# Mutations in a nanobody against a Desulfoluna DUF4926 protein

The starting design is a 114-residue nanobody (VHH) modelled against a largely helical surface of a DUF4926 domain-containing protein from Desulfoluna. Every structure and outcome here is computed from a predicted interface, not measured.

Target sequence: MGCIERYFKLRRGDIVFVKYTFEALDNLLVVTTVNRDRDIIVLRIAPGCEDEVERVLESFEGTVCLEEIEAPDFHESR

Starting nanobody: QVQLVETGGGLVQPGGSLRLSCTASGFFKSINIYTWYRQAPGKQRELVAVIISGLGATNYTDSVRGRFTISRDNTKNMVYLQMNSLKPEDTAVYYCNVNYPDSWGQGTQVTVSS

Predicted structure:
Amino acid sequence: MGCIERYFKLRRGDIVFVKYTFEALDNLLVVTTVNRDRDIIVLRIAPGCEDEVERVLESFEGTVCLEEIEAPDFHESR
Amino acid sequence: QVQLVETGGGLVQPGGSLRLSCTASGFFKSINIYTWYRQAPGKQRELVAVIISGLGATNYTDSVRGRFTISRDNTKNMVYLQMNSLKPEDTAVYYCNVNYPDSWGQGTQVTVSS
């Protein structure tokens, strides 16, 4: 399973719009929120769909700030 | 630089239908994301439906799923919202939005009342 994972930080006010938009692309990717503050998303992109997803990400330029980040290190303390 | 005009609002009885149109003009990217929002008196503006131009992908908020259909006519730069089985809680001003350049229409009133 060669899925590509890309992580983005976004403003809370943009979460609904971005998530509903990416959820519409369920043949290309799976989108999930990856932290309790709900301001980081991961796109798990199907193999061969990387270019189409990039075109959608480009459509956000100038309207929604999606900051691509490294995979967060979720360190659980017990 | 992008102008959006909503039409098609009006007064309708519960169970009725309306079709909203959004005419867009101006400069666009190769992919644009069109969204219908609505705002009822005293409430926050809420997302209703989204369509990704060029890909045809759509999504809806749960309260309208199965009743509303968003669609687009690429040849005319028009986006539609077909609203069926309307309920009084659908009463709101409906706004069309395109994400780049972040542009909104003036809104069209939809009133569902007997």

Numbering runs sequentially along each chain, without an antibody scheme. The binder's framework residue L47 and CDR2 residues V50, I52, A57 and N59 cover the target's V16 to L25, while L55 reaches target E52. In CDR1, I33 bridges target F17, T21 and F60, I31 rests against target R55 and S59, and K29 hydrogen-bonds to the target backbone at E58 and E61. In CDR3, N99 and Y100 meet the target's S59, G62 and T63.

## I52F

I52F scores far below the starting design. The CDR2 isoleucine fits against target T21 and L25, and with phenylalanine the complex cannot be modelled reliably. The ring is probably too bulky for this spot.

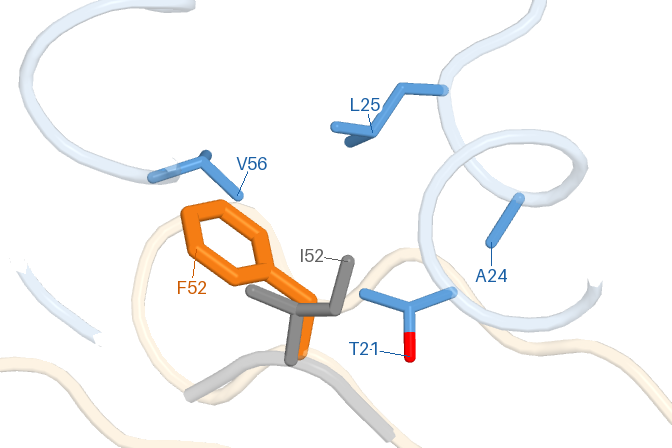
I52F laid onto the earlier pose near target T21 and L25, with the old side chain gray, the new one orange and target residues blue. Throughout, dashed lines are the polar contacts of just the one model drawn; only those that persist from model to model count as bonds in the text.

## N59K

N59K also falls far below the start. In CDR2, asparagine touches target Y20 and A24 and hydrogen-bonds to E23 and the Y20 backbone. Lysine could in principle pair with E23, but no dependable pose emerges, suggesting that the short amide's geometry matters more than charge.

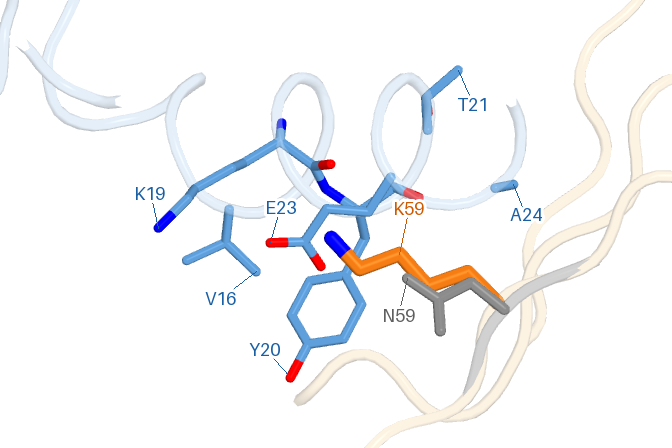
N59K overlaid on the earlier pose beside target Y20, E23 and A24.

## P101S

With P101S, the design scores far below the start. This CDR3 proline has no consistent target contact, so contacts do not explain why the serine variant's pose is uncertain.

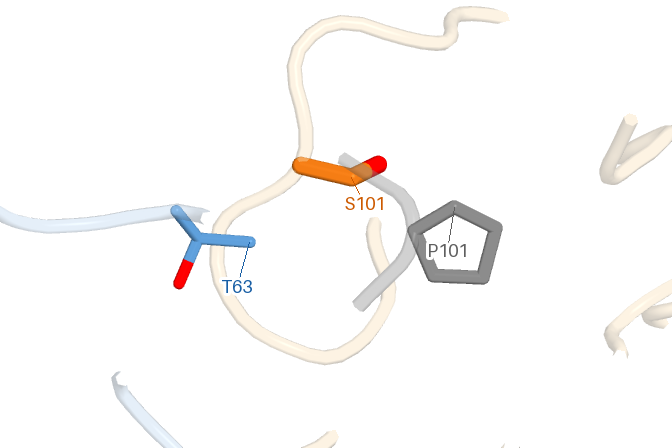
P101S placed on the earlier pose near target T63.

## L55I + N99P

L55I + N99P lands far below the start, without a reliable pose. Binder L55 originally touches target E52, while N99 hydrogen-bonds to the target's S59 backbone and, through its own backbone, to T63. Proline lacks both a side-chain amide and a backbone NH, a plausible cost, though either mutation could be responsible.

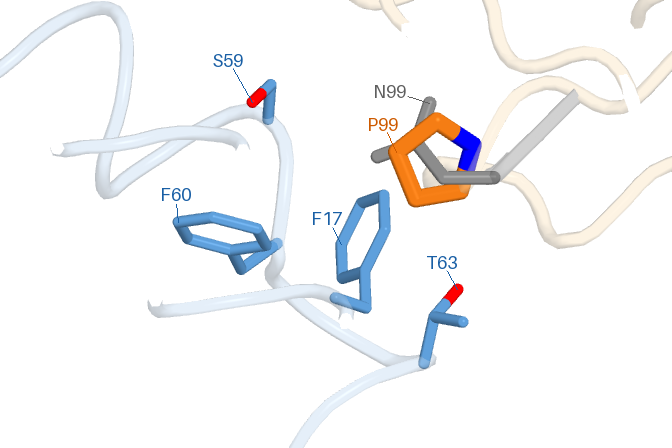
N99P with target F17, S59, F60 and T63.

## L55T + A57F

L55T + A57F scores far below the start, and its placement is unresolved. Threonine shortens the CDR2 side chain that reaches target E52, while phenylalanine may crowd target A24, where alanine sat. The two effects cannot be separated.

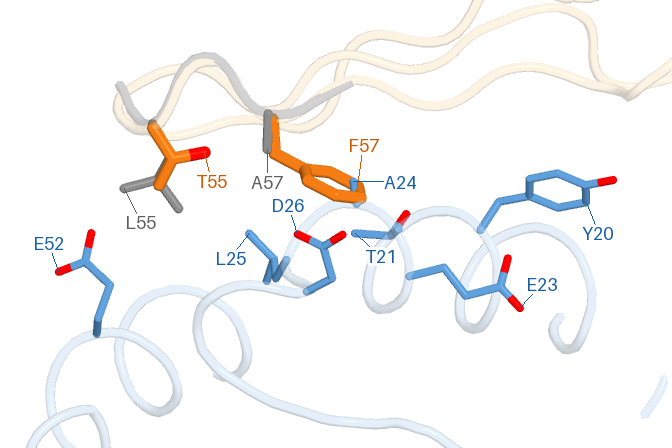
L55T + A57F overlaid on the earlier pose near target A24, L25 and E52.

## I52D + A57V

I52D + A57V comes in far below the start, which remains the best design so far. No trustworthy pose is found. Aspartate would put a charge against target T21 and the nonpolar L25, and valine adds bulk beside target A24; either could be costly.

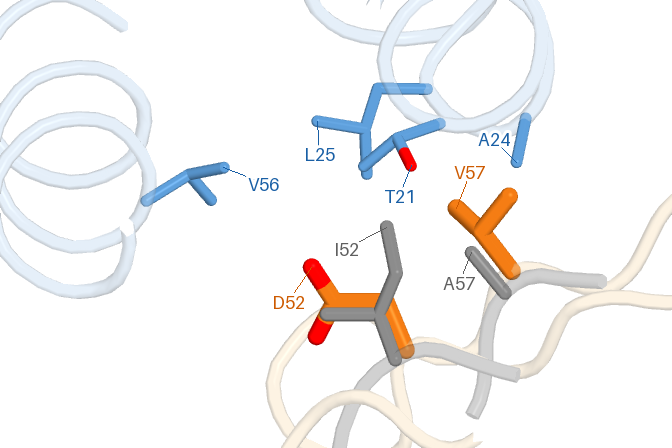
I52D + A57V laid onto the earlier pose with target T21, A24, L25 and V56.

## Y100G

Y100G scores above the start and is carried forward. The CDR3 tyrosine lay against target G62, whereas glycine only grazes target F17, T63 and V64. Elsewhere, binder T35 and P101 gain contact with target F17 and I33 with target S59, although N99 loses its hydrogen bond to the S59 backbone. Removing the ring seems to let neighbouring residues settle closer.

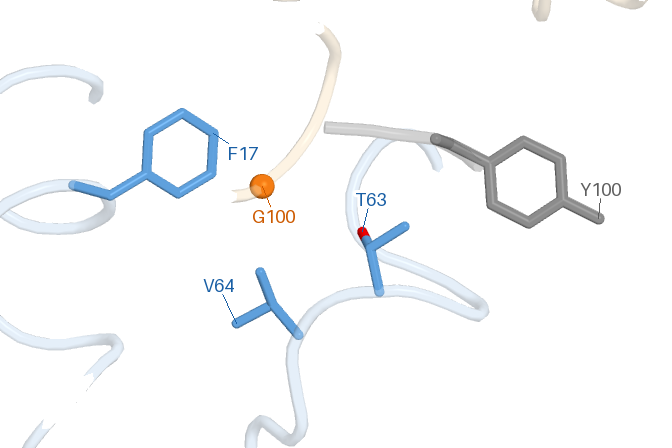
Y100G near target F17, T63 and V64, with the old binder laid onto the new pose.

## T58G

T58G scores below the best design so far and is dropped. Both residues only brush target A24. Binder A57 loses its contact with A24, while I52 gains one and V50 reaches target T21. Glycine may loosen CDR2, but these contacts give no clear explanation.

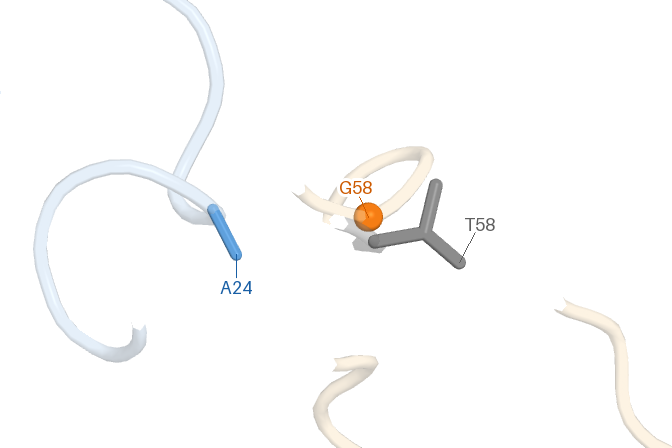
T58G beside target A24.

## V50L + L55F

V50L + L55F scores above the Y100G design, and both mutations are kept. Valine touched only target Y20, and leucine adds T21. At binder position 55, phenylalanine keeps the contact with target E52 and adds L25, L28 and V56. Fuller coverage of nonpolar surface probably outweighs the lost contacts of binder I33 with target S59 and binder T35 with target F17. Neither mutation can be credited alone.

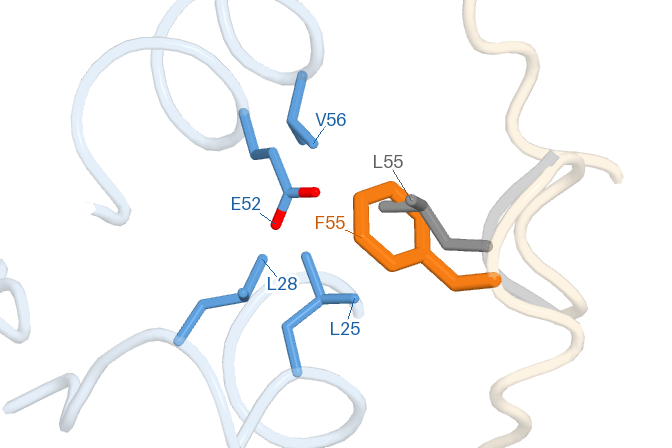
L55F among target L25, L28, E52 and V56.

## N59Y

N59Y drops below the best design so far. Tyrosine still lies against target Y20 but gives up the hydrogen bonds to its backbone and to E23, and binder L47 loses contact with target F17. As with lysine, a larger side chain appears unable to do the asparagine's job.

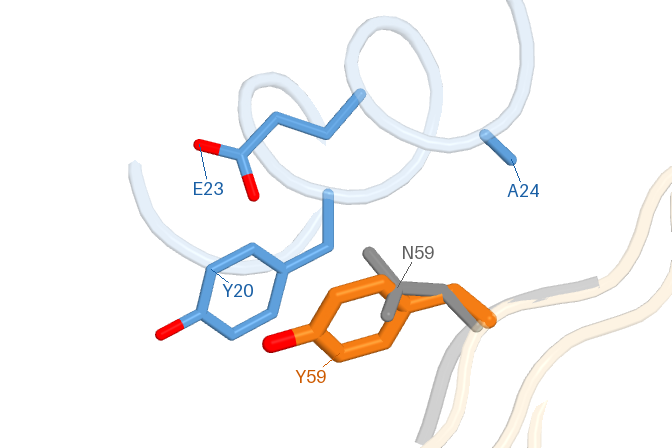
N59Y with target Y20, E23 and A24.

## I31M

I31M scores below the best design so far. The CDR1 methionine keeps isoleucine's contact with target R55 and adds V56, so contacts do not account for the decline. Its greater flexibility may be a cost.

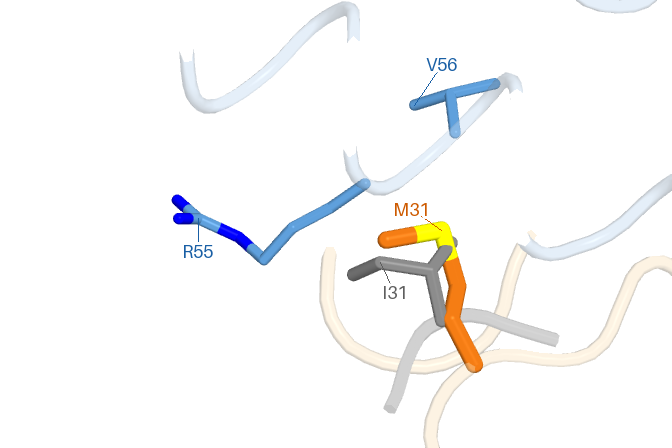
I31M next to target R55 and V56.

## P101S on Y100G + V50L + L55F

This time P101S scores above the best design so far and is retained. Proline here only skims target D14 and V64, whereas serine rests against target T63, and binder I33 regains target S59. The same mutation scored far below the starting design, so its effect depends on the background. The neighbouring G100 may let CDR3 accommodate serine, though the changes at positions 50 and 55 could also contribute.

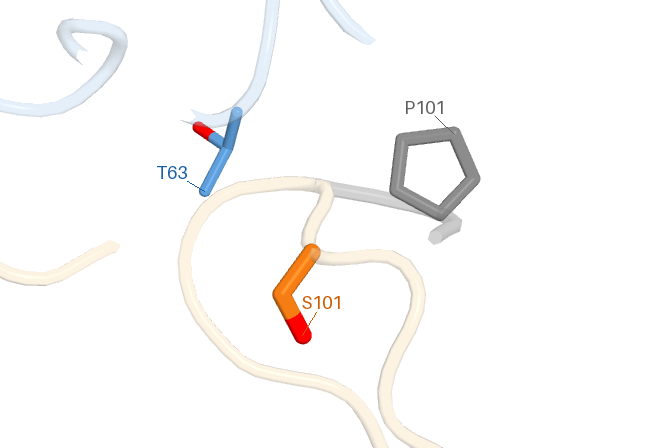
P101S beside target T63, with the old binder superimposed on the new pose.

## L50S

L50S scores below the best design so far. Leucine covers target Y20 and T21, while serine makes only slight contact with Y20. The small polar side chain probably leaves this patch underfilled.

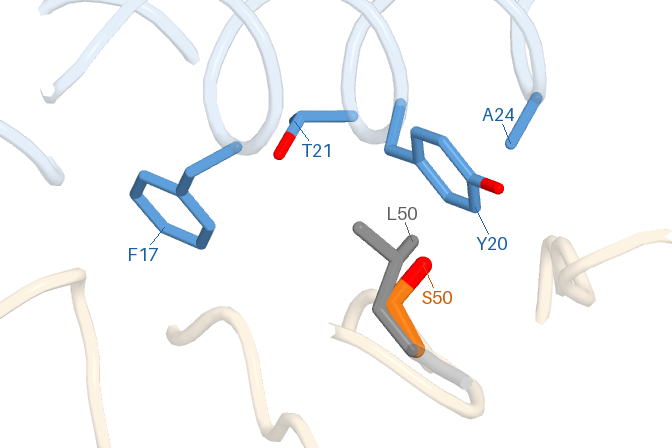
L50S with target F17, Y20, T21 and A24.

## L50Y

L50Y falls far below the best design so far. With tyrosine replacing the leucine against target Y20 and T21, the model finds no dependable arrangement. Together with valine and serine, this suggests a space suited to a medium aliphatic side chain.

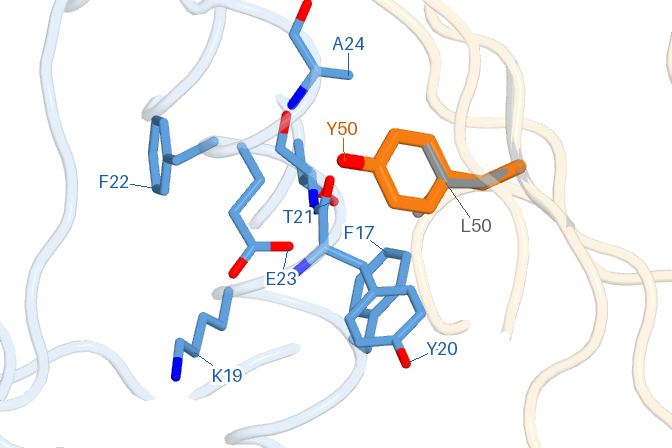
L50Y overlaid on the earlier pose near target F17, Y20 and T21.

## I33G

I33G leaves the variant far below the best design so far. Isoleucine spans target F17, T21, S59 and F60, whereas glycine merely grazes F17. Binder L50 picks up F17, but K29 loses its hydrogen bond to the target's E58 backbone. The likely cost is a cavity between the two target helices.

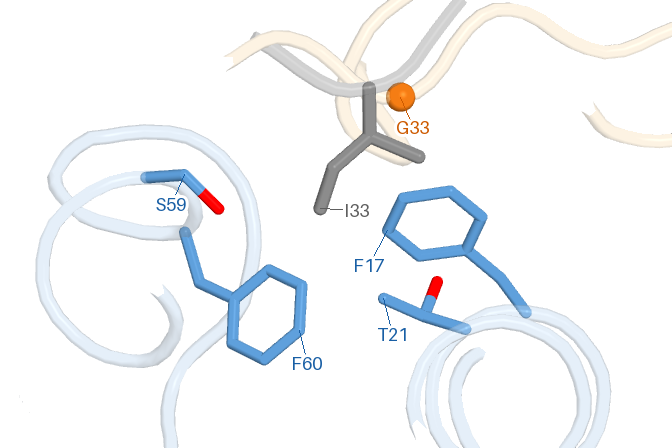
I33G among target F17, T21, S59 and F60.

## K29H + T35L

K29H + T35L scores far below the best design so far and yields no reliable pose. In that design, binder K29 hydrogen-bonds to the target backbone at E58, S59 and E61, and T35 touches target F17. Histidine may lack lysine's reach, or leucine may crowd F17; the pair cannot distinguish these.

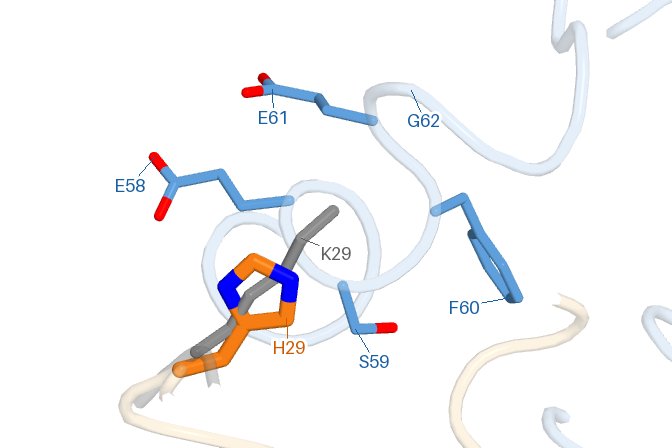
K29H laid onto the earlier pose beside target E58, S59 and E61.

## The resulting design

The best design overall carries V50L + L55F + Y100G + P101S. It scores far above the start, and its interface is predicted with confidence.

Final nanobody: QVQLVETGGGLVQPGGSLRLSCTASGFFKSINIYTWYRQAPGKQRELVALIISGFGATNYTDSVRGRFTISRDNTKNMVYLQMNSLKPEDTAVYYCNVNGSDSWGQGTQVTVSS

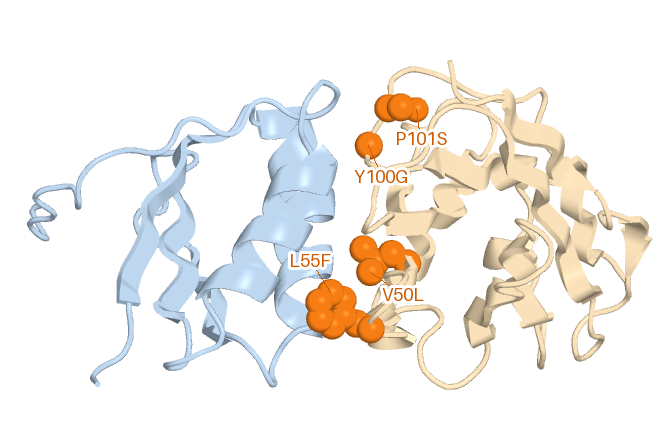
The final complex, with the target pale blue, the binder pale orange and side chains that differ from the start as orange spheres.

## What this target wants

The predictions favor well-fitted nonpolar side chains across the target's helices. Binder position 33 wants a residue like isoleucine to bridge target F17, T21 and F60, and position 50 a medium aliphatic one against target Y20 and T21. Isoleucine suits binder positions 31 and 52. Phenylalanine at 55, introduced together with L50, covers target L25, L28, E52 and V56.

Around this core, the favored design keeps N59 for hydrogen bonds to target Y20 and E23, K29 for the target backbone at E58, S59 and E61, and N99 for a backbone hydrogen bond to target T63. In CDR3, glycine is preferred to tyrosine at 100, while serine at 101 helps only in the background that already carries G100, L50 and F55.

The predictions argue against aromatic rings at binder positions 50 and 52, serine at 50, glycine at 33 or 58, methionine at 31, and lysine or tyrosine at 59. Changes at 29, 35, 57 and 99, like aspartate at 52 and isoleucine or threonine at 55, scored poorly in pairs, so their individual costs remain unknown.